# Antibody side chains against a DUF6680 family protein

A phenylalanine near the N-terminus was the landmark of this site, sitting in a helix rich in lysine and arginine. The target was a DUF6680 family protein from Bradyrhizobium, possibly a single domain of it, and the binder was an antibody Fv. All structures and binding effects here were computed rather than measured, and they may be mistaken.

Target sequence: MEGFREKNARRLTIFRTLMATRATNQSPAHVEALNAAPIDFYKDKQVMDAWEEYFMHLTSEPGNNPTWGPRRVDLFVKLLALIGAKVGYDFNVAQMNRIYFPNGRSRHR

Starting binder: VH: EVQLVESGGGLIQPGGSLRLSCAASGLTVSKYWMSWVRQAPGKGLEWVSVIDNDGDTEYADSVKGRFTISRDNSKNTLYLQMNSLRAEDTAVYYCAREGFGFSSWGQGTLVTVSS VL: DIQMTQSPSSLSASVGDRVTITCQASQDISDYLNWYQQKPGKAPKLLIYDASNLHTGVPSRFSGSGSGTDFTFTISSLQPEDIATYYCQQNLDGVTTFGQGTRLEIK

Computed backbone of the complex, before any changes:
């Protein structure tokens, strides 16, 4: 049986890596943490739904779509908040957006 | 405003039992990892136990098998059941909310284990 | 378990001095180390999380650095209200340990 330490160490690693690489979504570390998330969260429907939505968006073509970037951020912030809640972090969407856009650079544009 | 208020401390003889409570307001206890941290008089901080969002728990080796962390979500309250108390369990007991570090603490409740 | 060793155990410094406290982990904890301030008779107060991030409302004279096993906490210009005991805490996996503490006094 998996204990508290083993379960939460993997989940914490995923959350912390996604936070650290939030601006570098193509980095190997970001992709590795994203691919690991289903292993540790597969029974959590909210996390998995947000994960699939973000992953599918990442694999889509940006083209000339001006909303591709802002939507990526929206989907990532939703996923990060849901994973964070499972490891004891409480972010609402507004707080996560401030972390992602610390200098007022806005997804509103 | 987040407030954590510990209660239930007191004087108890070795081998006795005591239950500590931590009543929370301004936060929902079940949404956070919640911990007990203790401090013997004149000594440093010692982590005691944690309960996570799923209700899974872990304990410091010094208390494992004797202490039980739990929560009552309807009362928004964290508990520490302490059994088989020893003199070395004498300390101020704090409850704390995990977030980015222990960002919220109660003011503590004193447990004295003495003959 | 992961042991945390703080140095020094105590120190005295003058107002305006730069103060440095170190913390060493018995194994690699990446940057998952927090710093707390505790004044006599009070609960601890979080200053720095994850090695280098200032908690909300903490004055900018406080800073932290390091990763792996060696960590440093710095007060750039000591103020009278900084008299306290300081603790590091590792939180690699939710089973956490504190350093033994560093008592800071003003000369």
């Amino acid at each position: 049986m998996e204990g508290f330490r083993e379960k939460n160490a993997r989940r914490l690693t995923i959350f912390r890596t996604l936070m650290a690489t939030r601006a570098t979504n193509q980095s190997p570390a970001h992709v590795e943490a994203l691919n690991a998330a289903p292993i540790d969260f597969y029974k959590d429907k909210q996390v998995m739904d947000a994960w699939e939505e973000y992953f599918m968006h990442l694999t889509s073509e940006p083209g000339n779509n001006p909303t591709w970037g802002p939507r990526r951020v929206d989907l990532f912030v939703k996923l990060l908040a849901l994973i964070g809640a499972k490891v004891g972090y409480d972010f609402n969407v507004a707080q996560m957006n401030r972390i992602y856009f610390p200098n007022g650079r806005s997804r509103h544009r | 405003e987040v407030q954590l208020v510990e209660s239930g401390g007191g004087l108890i003889q070795p081998g006795g039992s005591l239950r500590l409570s931590c009543a929370a307001s301004g936060l929902t206890v079940s949404k956070y990892w919640m911990s007990w941290v203790r401090q013997a008089p004149g000594k440093g901080l010692e982590w005691v136990s944690v309960i996570d969002n799923d209700g899974d728990t872990e304990y410091a080796d010094s208390v494992k098998g004797r202490f039980t962390i739990s929560r009552d979500n309807s009362k928004n309250t964290l508990y520490l059941q302490m059994n088989s108390l020893r003199a070395e369990d004498t300390a101020v007991y704090y409850c704390a909310r995990e977030g980015f570090g222990f960002s919220s603490w109660g003011q503590g409740t004193l447990v004295t284990v003495s003959s | 378990d992961i042991q945390m060793t703080q140095s020094p155990s105590s120190l005295s410094a003058s107002v305006g001095d730069r103060v440095t406290i170190t913390c060493q982990a018995s194994q690699d904890i990446s940057d998952y180390l927090n710093w707390y301030q505790q004044k006599p008779g009070k609960a601890p107060k979080l200053l720095i999380y994850d090695a280098s991030n200032l908690h909300t409302g903490v004055p900018s004279r406080f800073s932290g650095s390091g990763s792996g096993t060696d960590f440093t906490f710095t007060i750039s210009s000591l103020q009278p209200e900084d008299i306290a005991t300081y603790y590091c805490q590792q939180n690699l996996d939710g089973v956490t340990t504190f350093g033994q503490g560093t008592r800071l006094e003003i000369k």

Numbering is sequential along each chain. Binder residues carry HC (heavy chain) or LC (light chain), and all others belong to the target. Each variant was built on and compared with the best design so far, called the template.

At the start, HC Trp33, HC Val50, HC Asp52, HC Glu58 and LC Val95 surrounded Phe4. CDR-H2 aspartates paired with Lys7 and Arg11, while the light chain met Arg5 and Arg16. CDR-H1 and CDR-H3 reached the loop from Gly88 to Phe91.

## 1. LC Y32W

LC Tyr32, in CDR-L1, rested against Arg16. The Y32W variant was predicted to keep its affinity, and the template stood.

Tryptophan lay against the same arginine, while LC Asp93 lost its packing on Arg5. Either ring can accommodate a guanidinium group, so the larger one apparently added little by itself.

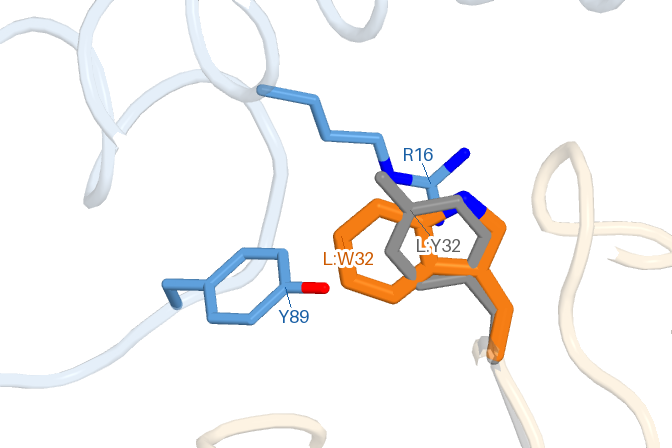
LC Y32W near Arg16 and Tyr89, with the old binder overlaid on the new pose (old side chain gray, new orange, target residues blue). Dashes in these pictures mark polar contacts in a single prediction; the discussion ignores those that don't recur across predictions.

## 2. HC Y32W + LC G94Y

HC Tyr32, in CDR-H1, leaned on Asp90, and LC Gly94, in CDR-L3, grazed Phe4 and Leu12. These swaps rendered the binder far less potent in the prediction and were dropped.

The variant could not be placed reliably on the target. Both swaps added bulk, and the glycine may have left little room for a ring, but either could have been responsible.

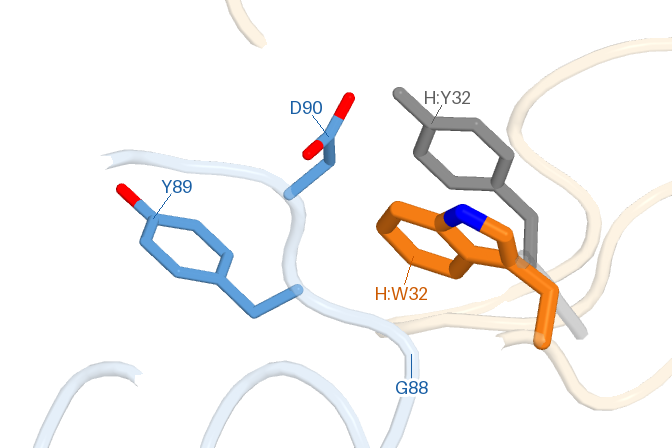
HC Y32W beside Gly88, Tyr89 and Asp90.

## 3. HC W33Y + LC G94S + LC V95I

HC Trp33, in CDR-H1, spanned Phe4, Asn8, Val87 and Gly88. LC Gly94 lay at the edge of Phe4 and Leu12, and LC Val95 touched Phe4 and Arg5. With these swaps, computed binding was sharply down against the template, which was kept.

Again no trustworthy pose emerged. A tyrosine might not bridge helix and loop as the indole did, although the CDR-L3 swaps could also have disturbed the fit around Phe4.

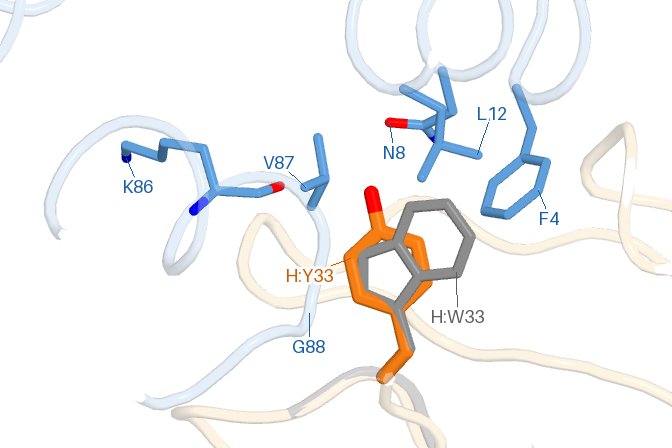
HC W33Y overlaid on the earlier design's pose, among Phe4, Asn8, Leu12, Lys86, Val87 and Gly88.

## 4. HC G99F

HC Gly99, in CDR-H3, only brushed Gly88 and Tyr89. Predicted binding held steady, so the swap was not adopted.

The new ring packed against Tyr89 and Phe91. HC Lys31 gained a salt bridge to Asp90, and HC Trp33 and HC Asn53 hydrogen-bonded to the target backbone, but HC Trp33 left Gly88. The added contacts did not translate into a better design.

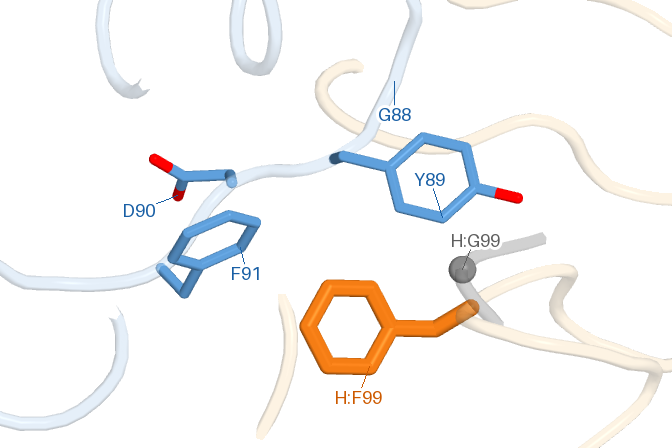
HC G99F beside Gly88, Tyr89, Asp90 and Phe91.

## 5. LC D31Y + LC Y32W

In CDR-L1, LC Asp31 had no lasting target contact, and LC Tyr32 lay against Arg16. The pair amounted to a predicted gain for binding and became the template.

LC Trp32 stayed on Arg16, LC Tyr31 made no consistent contact, and LC Asp50 now packed on Tyr89. Since Y32W alone had been neutral, D31Y seemed to matter, alone or with the tryptophan. Its effect was presumably indirect.

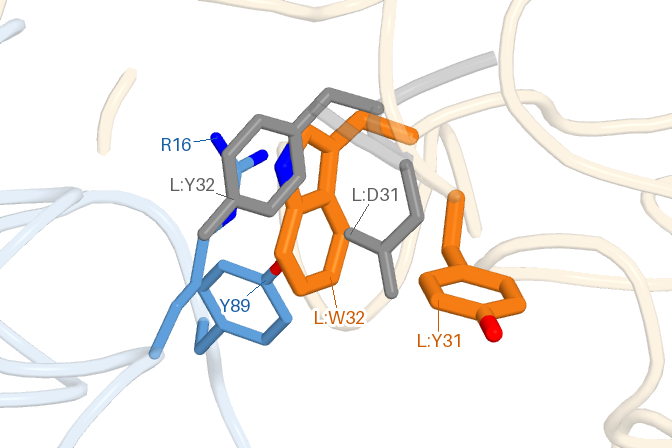
LC D31Y + LC Y32W near Arg16 and Tyr89.

## 6. HC F100Q

HC Phe100, in CDR-H3, lay against Tyr89, Asp90, Phe91 and Gln95. Introduced into the template, F100Q produced a gain in modelled binding and was carried forward.

Glutamine still packed along Tyr89, Asp90 and Phe91, and it hydrogen-bonded to the backbone of Asp90. Its own backbone bonded to that of Gly88. LC Tyr49 reached Phe91 and HC Asp56 reached Phe4, while HC Tyr32 left Asp90. The loop's exposed backbone probably suited a side chain that could both pack and hydrogen-bond.

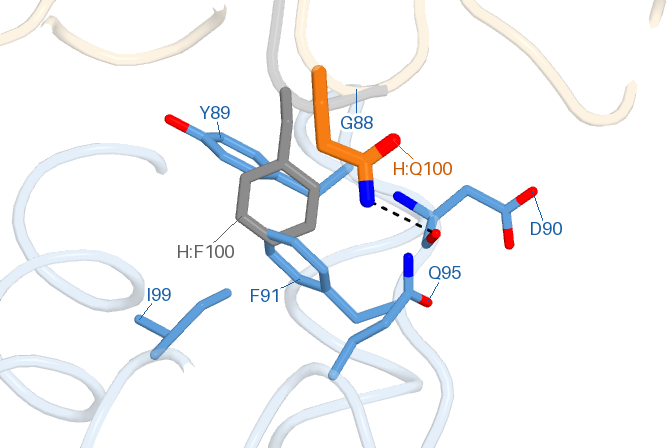
HC F100Q with Gly88, Tyr89, Asp90, Phe91, Gln95 and Ile99.

## 7. HC D52Q + HC Q100I

HC Asp52, in CDR-H2, touched Phe4, paired with Lys7 and hydrogen-bonded to Asn8. HC Gln100 packed along the loop and bonded to its backbone. This variant lost predicted affinity and was set aside.

HC Gln52 kept the same partners, but the salt bridge became a neutral hydrogen bond. HC Ile100 retained only packing on Phe91, and HC Trp33 came off Phe4. Losing the charge, the loop bonds or both likely outweighed new backbone bonds from HC Asn53 and HC Gly99.

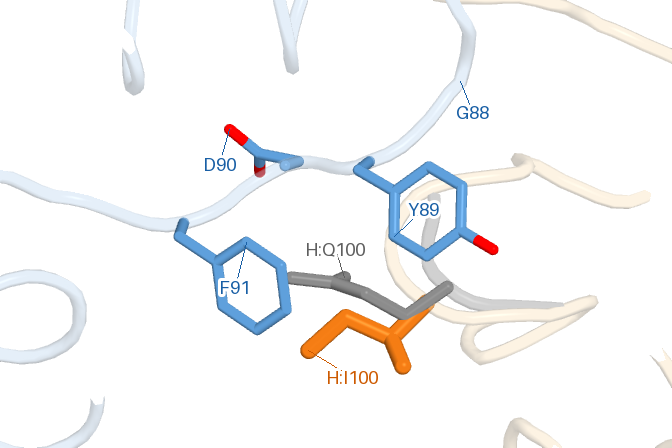
HC Q100I beside Gly88, Tyr89, Asp90 and Phe91.

## 8. LC N91D + LC V95I

In CDR-L3, LC Asn91 bonded to Arg16 through its backbone, and LC Val95 sat against Phe4 and Arg5. The swaps left the binder much less potent by prediction, and neither was kept.

LC Asp91 preserved the backbone bond but formed no salt bridge. LC Ile95 kept Arg5 and lost Phe4, and HC Gln100 lost its bonds to Gly88 and Asp90. An unrewarded charge or a poorer fit at Phe4 may have shifted the whole interface.

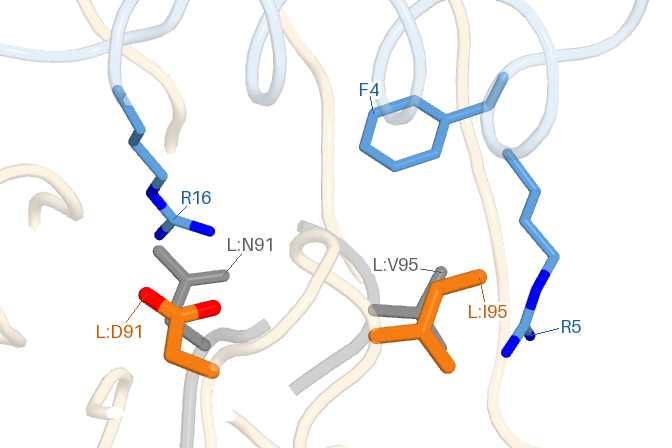
LC N91D + LC V95I with Phe4, Arg5 and Arg16.

## 9. HC D56S + LC D93G

HC Asp56, in CDR-H2, touched Phe4 and paired with Lys7. LC Asp93, in CDR-L3, paired with Arg5 and packed on it and Ala9. Computed binding went down with these swaps, leaving the template unchanged.

HC Ser56 stayed on Phe4 but offered Lys7 only a hydrogen bond, while LC Gly93 merely skimmed the helix. HC Gln100 also lost its bond to Gly88. Removing negative charge opposite a basic helix was the likely cost.

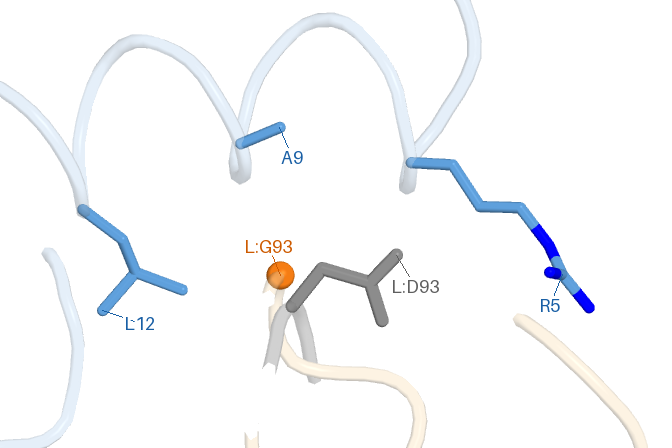
LC D93G near Arg5, Ala9 and Leu12.

## 10. HC G99D + LC T96V

HC Gly99 shared a backbone hydrogen bond with Gly88, and LC Thr96, in CDR-L3, had no regular target contact. Predicted binding improved, and this variant became the template.

HC Asp99 packed on Asp90 and bonded to its backbone, and HC Tyr32 gained a hydrogen bond to the same residue. However, like charges now sat close together, and HC Arg97 lost a salt bridge to Asp90. LC Val96 stayed clear of the target. The new bonds may have outweighed the repulsion, or the valine may have helped indirectly.

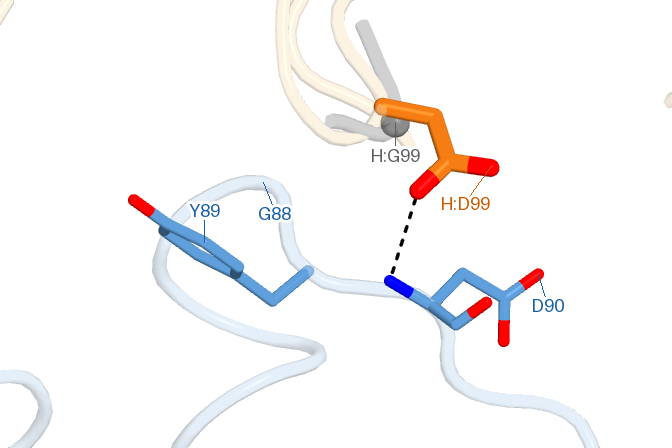
HC G99D beside Gly88, Tyr89 and Asp90.

## 11. HC D99S + LC D50P

HC Asp99 held the backbone of Asp90, while LC Asp50, in CDR-L2, packed against Tyr89 and hydrogen-bonded to it. The pair was a large predicted loss for binding and was discarded.

HC Ser99 hardly reached Gly88 or Asp90, and LC Pro50 left Tyr89, just grazing the target's Tyr100. Relieving the charge repulsion apparently could not offset releasing both holds on the loop. Proline may also have distorted CDR-L2.

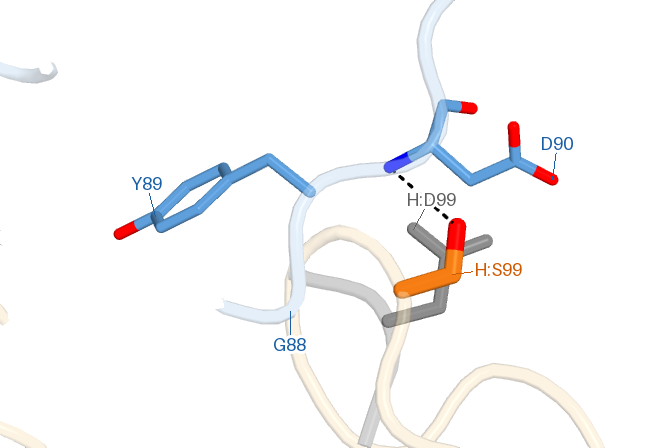
HC D99S beside Gly88, Tyr89 and Asp90.

## 12. HC W33L + HC Q100F + LC W32Y

HC Trp33 touched Phe4, Asn8 and Val87 and bonded to the Lys86 backbone. HC Gln100 contacted Gly88, Tyr89, Phe91 and Gln95, and LC Trp32 covered Arg16. Together the swaps produced a steep loss in modelled binding, so the template remained.

No dependable pose was found. Two swaps restored residues that had supported a pose earlier, which cast suspicion on W33L without isolating it. Leucine lacks both the indole's broad face and its hydrogen-bond donor.

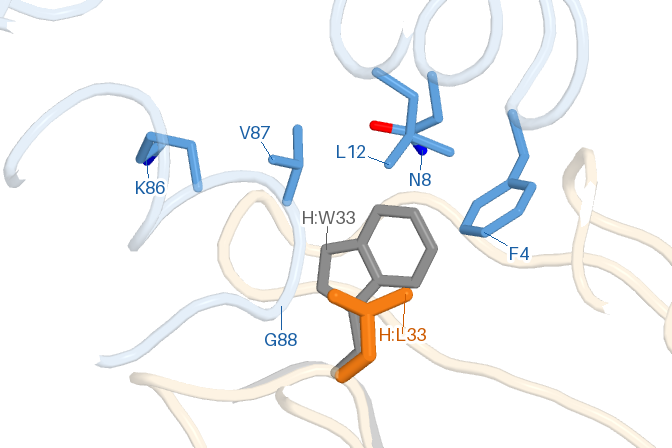
HC W33L overlaid on the earlier design's pose, among Phe4, Asn8, Leu12, Lys86, Val87 and Gly88.

## 13. LC W32E + LC D50M

LC Trp32 lay against Arg16, and LC Asp50 hydrogen-bonded to Tyr89. This variant lost much of its predicted affinity and went no further.

LC Glu32 formed a salt bridge with Arg16 and a hydrogen bond with Tyr89, while LC Met50 only packed on Tyr89. HC Asn53 slipped off Lys86, and LC Val95 off Phe4. An exposed salt bridge competes with water and may have been a poor substitute for the ring, though the methionine could also have been at fault.

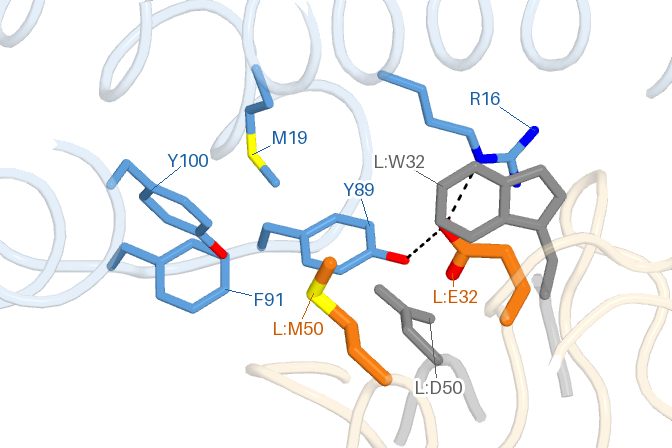
LC W32E + LC D50M with Arg16, Met19, Tyr89, Phe91 and Tyr100.

## 14. HC Y32R + HC N53S + HC E98V

HC Tyr32 packed on and hydrogen-bonded to Asp90. HC Asn53, in CDR-H2, rested on Lys86, and HC Glu98, in CDR-H3, lightly touched Gly88. The swaps made the binder more potent in the prediction, and all entered the template.

HC Arg32 formed a salt bridge with Asp90, as HC Arg97 did once more. HC Ser53 added a bond to the Lys86 backbone, HC Val98 remained marginal, and HC Trp33 regained Gly88. Adding a positive charge and removing a negative one plausibly eased the electrostatics around Asp90, but no swap was tested alone.

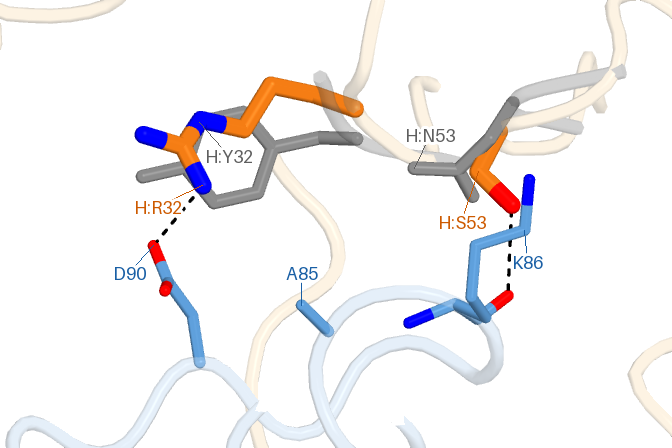
HC Y32R + HC N53S with Ala85, Lys86 and Asp90.

## 15. HC T57Y + LC D93S

HC Thr57, in CDR-H2, scarcely touched Phe4, and LC Asp93 paired with Arg5 and packed on it and Ala9. Computed binding was down against the template, and the swaps were left out.

HC Tyr57 gained no real contact, and LC Ser93 kept only Ala9. Arg5 paired with HC Glu58 instead, but now lay near the like-charged HC Lys64. As in variant 9, losing LC Asp93 was a plausible cause.

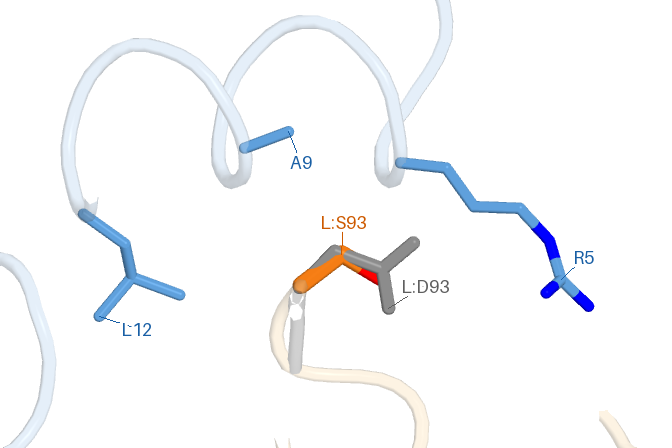
LC D93S near Arg5, Ala9 and Leu12.

## What the predictions favored

Variant 14 was the best overall, with a confidently modelled interface and far better predicted binding than the start. It carried HC Y32R + N53S + E98V + G99D + F100Q and LC D31Y + Y32W + T96V.

Final binder: VH: EVQLVESGGGLIQPGGSLRLSCAASGLTVSKRWMSWVRQAPGKGLEWVSVIDSDGDTEYADSVKGRFTISRDNSKNTLYLQMNSLRAEDTAVYYCARVDQGFSSWGQGTLVTVSS VL: DIQMTQSPSSLSASVGDRVTITCQASQDISYWLNWYQQKPGKAPKLLIYDASNLHTGVPSRFSGSGSGTDFTFTISSLQPEDIATYYCQQNLDGVVTFGQGTRLEIK

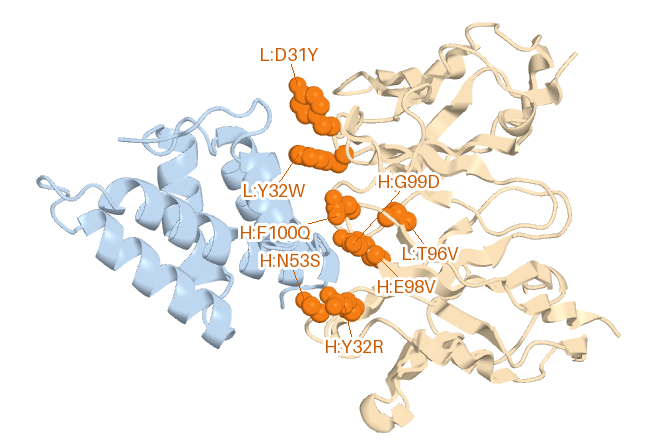
The final complex, with the target pale blue, the binder pale orange and side chains that differ from the start as orange spheres.

On the helical side, the predictions favored HC Trp33 bridging Phe4 and Val87, with HC Val50 and LC Val95 close against Phe4. The basic residues called for carboxylates: HC Asp52, HC Asp54 and HC Asp56 at Lys7, HC Asp54 also at Arg11 and Lys86, and LC Asp93 at Arg5. Arg16 suited an aromatic ring at LC 32 and backbone bonds from LC Asn91 and LC Leu92.

Along the loop, the favored partners were polar. HC Gln100, the only improvement made by a single swap, and HC Asp99 bonded to its backbone, as HC Ser53 did at nearby Lys86. HC Arg32 and HC Arg97 paired with Asp90, and LC Asp50 bonded to Tyr89.

The predictions argued against replacing HC Trp33, LC Asp50 or the aspartates facing the helix. They also disfavored enlarging LC Gly94 or LC Val95 and putting acids at LC 32 or LC 91. These warnings all came from combined swaps, so each remained an inference about the individual position.